How can an antibody cover exposed hydrophobic side chains while satisfying the polar groups between them? This site, on an XRE family transcriptional regulator from Bacillota, mixes phenylalanines and leucines with amides, a histidine and charged residues, which are costly to remove from water unless they find partners.

Target sequence: MYMLNKKIFALRLKFLREQHNLSTQKLADALGLKSKGAITQFEKGIISPSVDTLISIADFFDVSLDYLVGRSDDPRRY

Starting antibody Fv: VH: QITLKESGPTLVKPTQTLTLTCTFSGFSLSRINVLDSWIRQPPGKALEWLASINKKDIEAYNPSLKSRLTVTKDTSKNQVVLTMTNMDPVDTATYYCARLGLWEGSYWGQGTLVTVSS VL: DIQMTQSPSSLSTSVGDRVTITCRASQDIEIYLAWYQQKPGKAPKLLIYDATKLQSGVASRFSGSGSGTDFTFTISSLQPEDVATYFCQQQAKIPFTFGQGTKLEIK

The two are predicted to dock like this:
């Protein structure tokens, strides 16, 4: 049962969003998500994102996927 | 290598609006994690971040000063402009522009002293 | 707001000595901490970003360590030109706050 580390992902998503002065609504809109509730649920660790959503987040913030999923502490992309 | 230069008035009367312009020259990549920022330092005191804007025009302001600040960007002129309303003598400070990289290097202008007095 | 507390507020030491300055954040800022050097009448100069990474053109005697809330800045061997005030800045959460500074002098 060890797939995505929801706690690390949740922490880092919230960190990036607040660092860039974005509300959950503004981030959801920028990512093309249909519900702002998804960002809130990601940040609470309730749900995991799809691979497509992970890629969208990484592309929006220009960060590595490894950083988002907790495999690296370096946010710079490969 | 990027260079930054602040320009604008050095003397402002109380209640007036300050407008400062930061002009960027030299090559530098602009990414979302790069914040074109204004920071001030009153004589003998700590630095205070005022405002930032990124390449997607996401603006951020120091909450304590938000009602008085506006930051805008003119990419055609490579300029970032700070407007600060209702200036008071306590706002006397050196004002810096800086390109802050959140996980990259940062670059600062030389600063400009703005004095607010009658 | 995230408060940044530096220690010590001033330090006097000898050329060649190892200098250590600490910075504590009131909240977890991960690695988003910068260290600056500022000489009188001059703009701050970035030395360290991301807690540990040297800015281009900065001497290797400068280093940084830490993550989370506790950070350390080190000069491995103090040089005469290192007389300055040193500041940390958190870049994790708005407002991006600075430490009060550490004034470094040579005996």

Residues are numbered sequentially along each chain, not by an antibody scheme. All structures and effects described here come from computation, not from experiment. Each variant is built on, and compared with, the best design so far, called the incumbent.

## Variant 1

VH Ala60Glu, VH Leu102Asp and VL Lys53Asn replace an alanine against target Asn21, a leucine against target Gln19, and a lysine that pairs with target Asp74 near Arg76. The set is predicted to be strongly deleterious, and no reliable pose emerges. Burying new carboxylates may be the problem, though no substitution can be blamed individually.

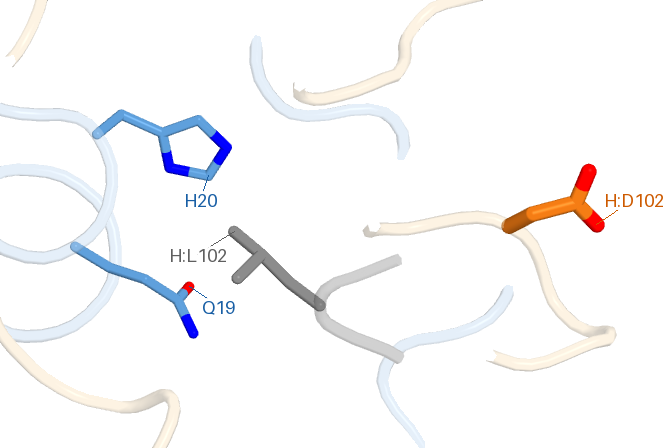
VH Leu102Asp overlaid on the incumbent's pose near target Gln19 and His20, with the old side chain gray, the new orange and target residues blue. Here and below, any dashes link polar atoms that lie close in one sampled model; a bond that most other predictions lack is treated as absent in the text.

## Variant 2

VH Ile32Ser and Ala60His alter contacts with target Phe60, Phe61 and Asn21. Alongside them, VL Tyr32Gln removes a ring touching target Phe15, Gln19 and Tyr67, and VL Gln91Met changes a residue whose backbone bonds to Gln19. Together they are predicted to be very harmful. The binder cannot be placed with confidence, perhaps because both chains surrender hydrophobic packing at once.

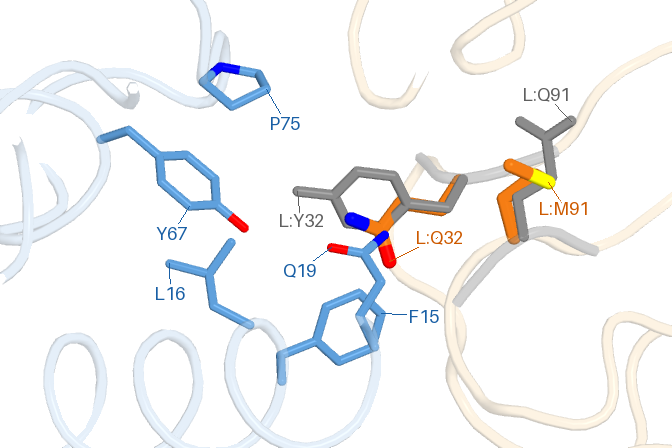
VL Tyr32Gln and Gln91Met overlaid on the incumbent's pose near target Phe15, Gln19 and Tyr67.

## Variant 3

VH Arg31His and Trp103Tyr accompany VL Tyr32Leu and Lys53Leu. The arginine forms a salt bridge with target Asp62, and the tryptophan spans target Leu16, Val63, Pro75 and Arg76. The predicted effect is severely deleterious. The pose shifts, the salt bridges to Asp62 and Asp74 disappear, and VH Tyr103 reaches only Pro75 and Arg76. Its smaller ring may be one of several causes.

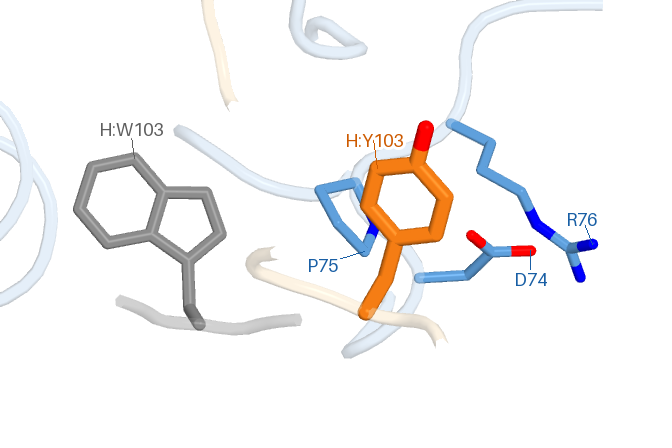
VH Trp103Tyr near target Asp74, Pro75 and Arg76, with the old binder overlaid on the new pose.

## Variant 4

VL Ile94Leu moves a branch point in the side chain resting on target Asn21. This is predicted to be harmful. Leucine still meets Asn21, but VL Lys93 loses its salt bridge to target Glu18, and VH Trp103 trades target Arg76 for Phe15 and Tyr67. Side-chain shape here seems to influence how neighbouring loops sit.

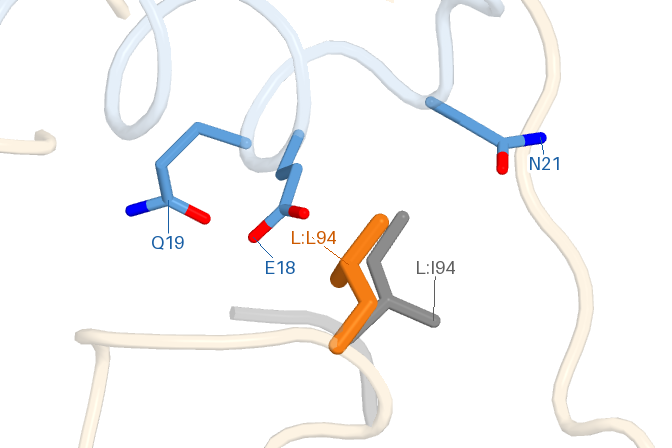
VL Ile94Leu beside target Glu18, Gln19 and Asn21.

## Variant 5

VL Ile94Leu now joins VH Arg31Tyr, Ile58Tyr and Leu102Tyr, whose original residues meet target Asp62, Leu22 and Gln19, respectively. The combination is predicted to be highly deleterious. No dependable pose is found, so crowding by the three rings remains a conjecture.

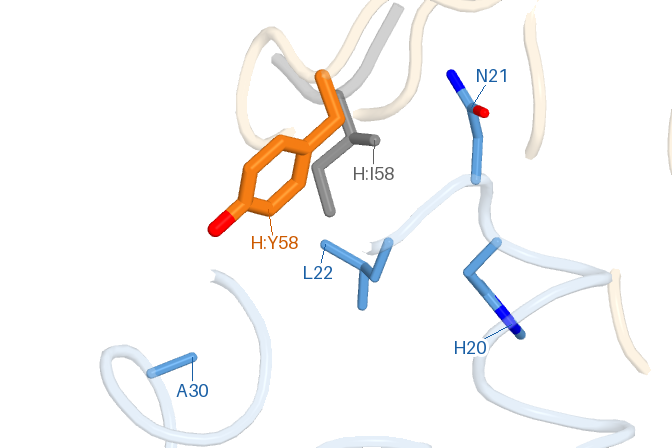
VH Ile58Tyr overlaid on the incumbent's pose near target His20, Asn21 and Leu22.

## Variant 6

VH Asn33Ser and Ile58Phe come with VL Lys93Arg and Ile94Ser. The asparagine only grazes target His20 and Asp62, while the others engage target Leu22, Glu18 and Asn21. These substitutions are predicted to be very harmful. The binding geometry becomes uncertain, possibly through altered packing around Asn21 and Leu22. The starting design remains the incumbent.

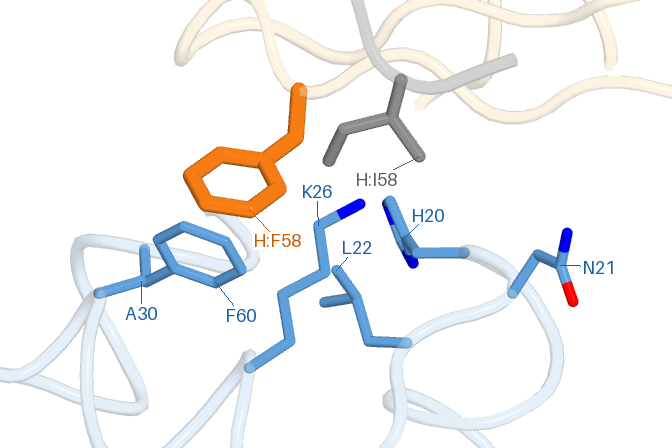
VH Ile58Phe near target Leu22, Lys26 and Phe60.

## Variant 7

VL Glu30Ala shortens a side chain that lies against target Phe15 and hydrogen-bonds to target Tyr67. It is predicted to be beneficial and is carried forward. Alanine keeps the Phe15 contact without the hydrogen bond, and VH Ile32 gains a backbone bond to target His20. The carboxylate probably costs more to desolvate than its bond repays.

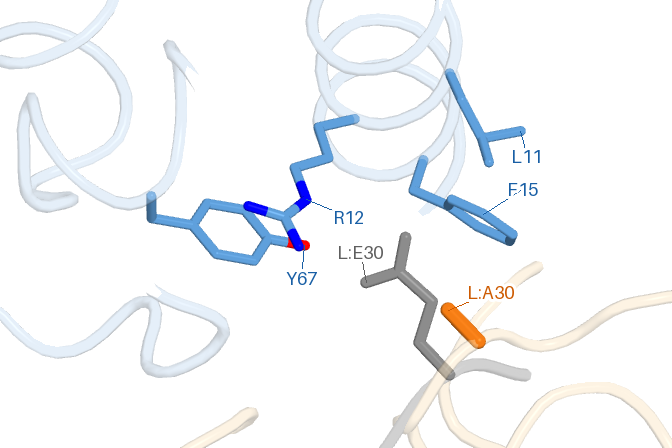
VL Glu30Ala beside target Phe15 and Tyr67.

## Variant 8

VH Ile32Met puts a flexible chain where isoleucine covers target Phe60 and Phe61. The change is predicted to be neutral, so the incumbent stands. Methionine covers both rings and target His20, and VH Asn33 gains hydrogen bonds to His20 and the Phe61 backbone. Losses may offset these gains, including the backbone bond to His20 and the bridge from VL Lys53 to target Asp74.

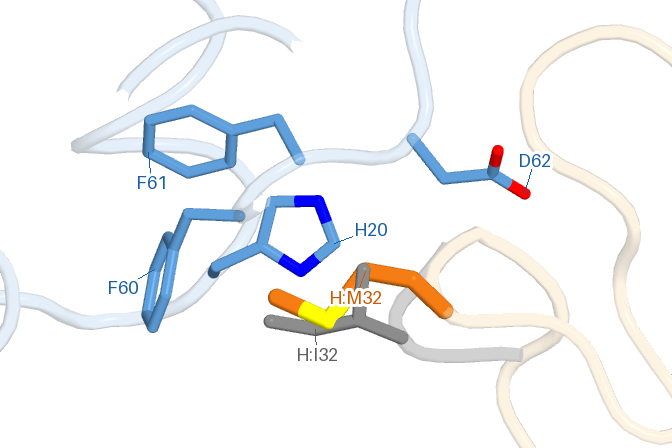
VH Ile32Met beside target His20, Phe60 and Phe61.

## Variant 9

VH Asn54Pro and Lys56Ile change residues that skim target His20 and lean on target Phe60. VL Tyr32Arg and Lys53Ala replace partners of target Phe15 and Asp74. The result is predicted to be strongly harmful, with no trustworthy pose. Proline might distort CDR-H2, or a charge beside Phe15 might be poorly accommodated.

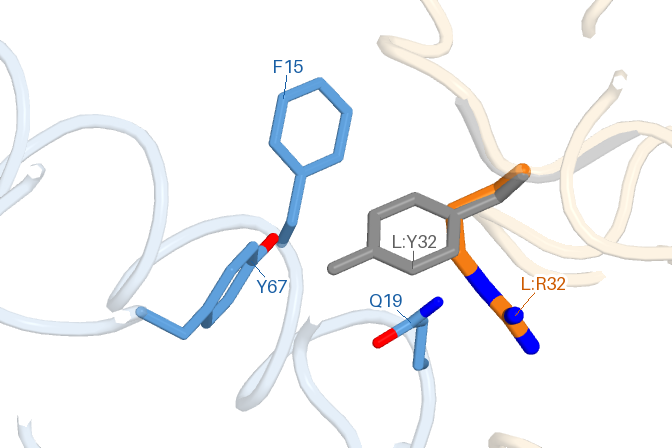
VL Tyr32Arg overlaid on the incumbent's pose near target Phe15, Gln19 and Tyr67.

## Variant 10

VH Ile32Met returns with VL Tyr32Phe, which deletes the hydroxyl bonded to target Tyr67, and VL Gln91Leu, at the backbone bond to target Gln19. Predicted to be helpful, this variant becomes the incumbent.

VL Phe32 still covers target Phe15 and Gln19, and VL Leu91 keeps the backbone bond. VH Met32 and Asn33 repeat their contacts from variant 8, while VH Arg31 loses its bridge to target Asp62. Since methionine alone appears neutral, the gain plausibly involves the less polar VL pair, whose separate contributions are unknown.

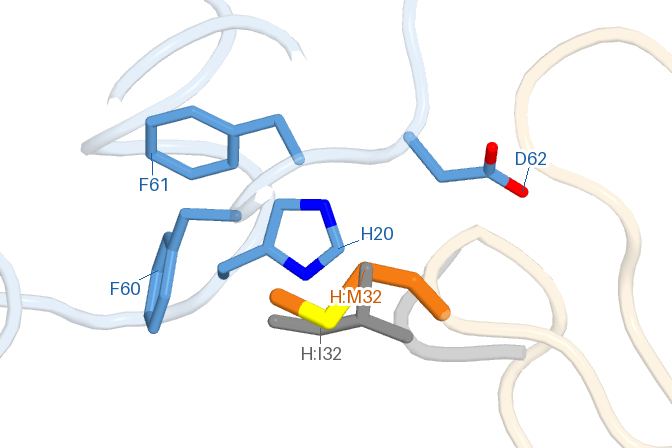
VH Ile32Met among target His20, Phe60, Phe61 and Asp62.

## Variant 11

VH Glu59Lys, VH Ala60Ser and VL Ile94Pro change residues surrounding target Asn21, while VL Ile31Thr changes one with no consistent target contact. The set is predicted to be beneficial, and all four pass into the incumbent. The Asn21 contacts persist, including the backbone bond from VH position 59, and proline also reaches target Gln19. It may stiffen CDR-L3 usefully, but such similar contacts leave the gain largely unexplained.

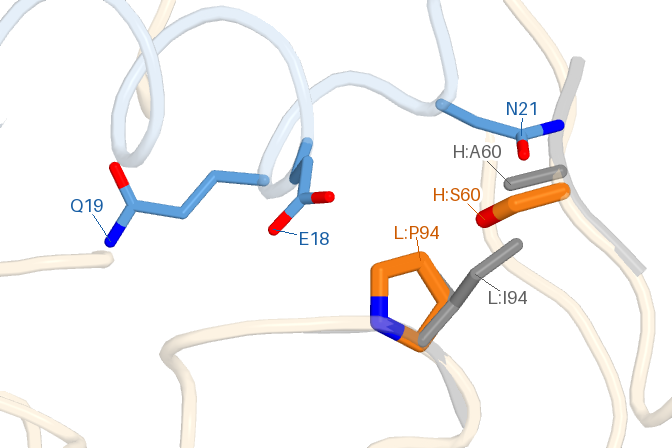
VL Ile94Pro and VH Ala60Ser near target Glu18, Gln19 and Asn21.

## Variant 12

VH Ile58Glu introduces charge where isoleucine rests on target Leu22. It is predicted to be harmless but offers no advantage, and is not kept. Glutamate retains the Leu22 contact and forms a salt bridge with target Lys26, which may only just repay its desolvation.

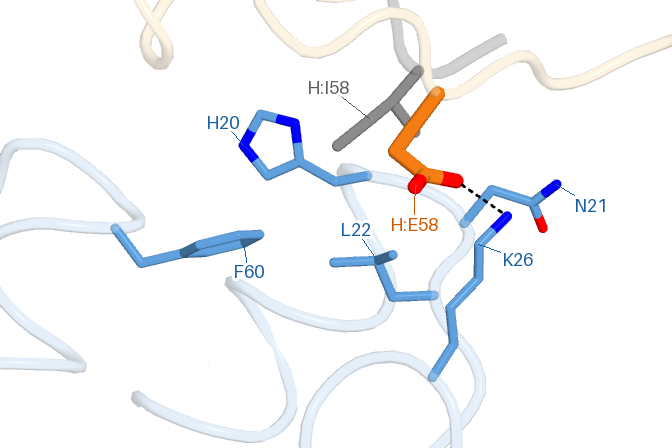
VH Ile58Glu beside target Leu22 and Lys26.

## Variant 13

VL Asp28Phe, Phe32Tyr and Ala92Tyr enlarge three residues around target Phe15, the first only brushing it. The prediction is that they are deleterious. VL Tyr32 restores the bond to target Tyr67, but VL Phe28 finds almost no contact, VL Ala30 leaves Phe15, and VL Lys93 loses its bridge to target Glu18. The added bulk seems to displace existing contacts.

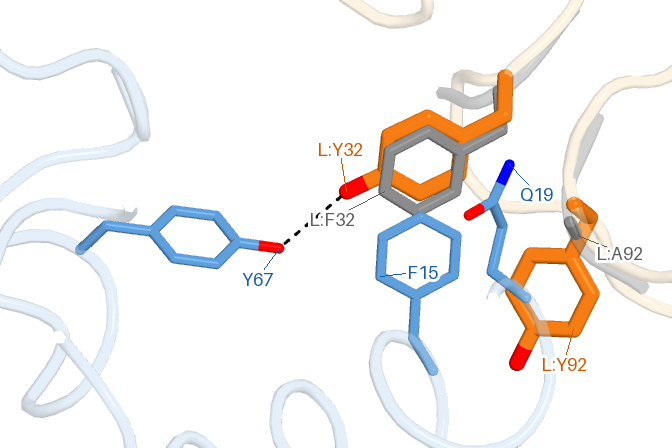
VL Phe32Tyr and Ala92Tyr beside target Phe15, Gln19 and Tyr67.

## Variant 14

VL Phe32Gln exchanges the ring on target Phe15 and Gln19 for an amide. This is predicted to be neutral, and phenylalanine stays. Glutamine keeps only the Phe15 contact, which apparently suffices in this background. That cautions against blaming variant 2 on its glutamine alone.

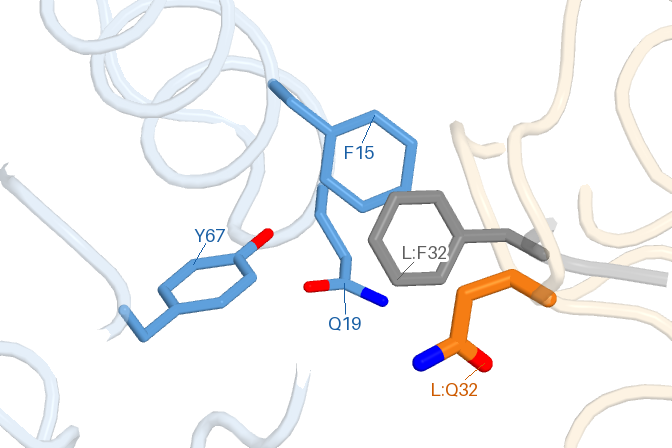
VL Phe32Gln beside target Phe15, Gln19 and Tyr67.

## Variant 15

VH Met32Leu places a branched side chain where methionine meets target His20, Phe60 and Phe61. The substitution is predicted to be harmless, leaving the incumbent unchanged. Leucine holds His20 and Phe61, suggesting that reaching Phe60 from here is dispensable.

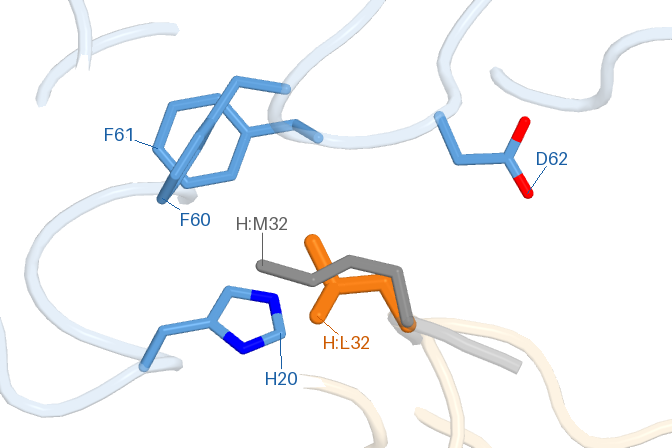
VH Met32Leu beside target His20, Phe60 and Phe61.

## What the target wants

The best design is variant 11, predicted to bind far better than the start. It carries VH Ile32Met, Glu59Lys and Ala60Ser, with VL Glu30Ala, Ile31Thr, Tyr32Phe, Gln91Leu and Ile94Pro.

Final sequence: VH: QITLKESGPTLVKPTQTLTLTCTFSGFSLSRMNVLDSWIRQPPGKALEWLASINKKDIKSYNPSLKSRLTVTKDTSKNQVVLTMTNMDPVDTATYYCARLGLWEGSYWGQGTLVTVSS VL: DIQMTQSPSSLSTSVGDRVTITCRASQDIATFLAWYQQKPGKAPKLLIYDATKLQSGVASRFSGSGSGTDFTFTISSLQPEDVATYFCQQLAKPPFTFGQGTKLEIK

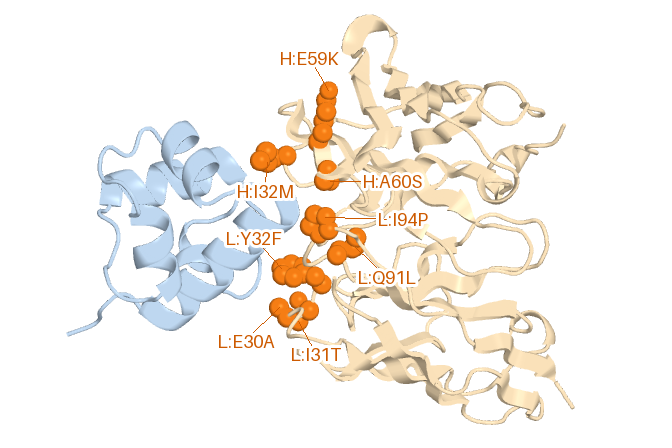
The final complex, with the target pale blue, the binder pale orange and side chains that differ from the start as orange spheres.

The predictions favor uncharged packing around target Phe15, with alanine at VL 30 and 92 and phenylalanine or glutamine at VL 32. Hydrogen bonds to target Tyr67 appear unnecessary. Methionine, leucine or isoleucine at VH 32 suits the patch around target Phe61. VH Trp103 covers target Leu16, Val63 and Pro75 and seems worth keeping, although it is never changed alone.

In the favored design, the target's polar stretch finds partners throughout. Glu18 pairs with VL Lys93, His20 bonds to VH Asn33 and Asn54, and Gln19 and Asn21 bond to the backbones of VL Leu91 and VH Lys59. VH Ser60, VH Leu102 and VL Pro94 pack around those two amides, while either isoleucine or glutamate at VH 58 can cover Leu22.

The predictions disfavor glutamate at VL 30 and leucine at VL 94. Less certainly, because the evidence comes from combined substitutions, they also discourage adding large rings around target Phe15 and Leu22, or placing acids against target Gln19 and Asn21.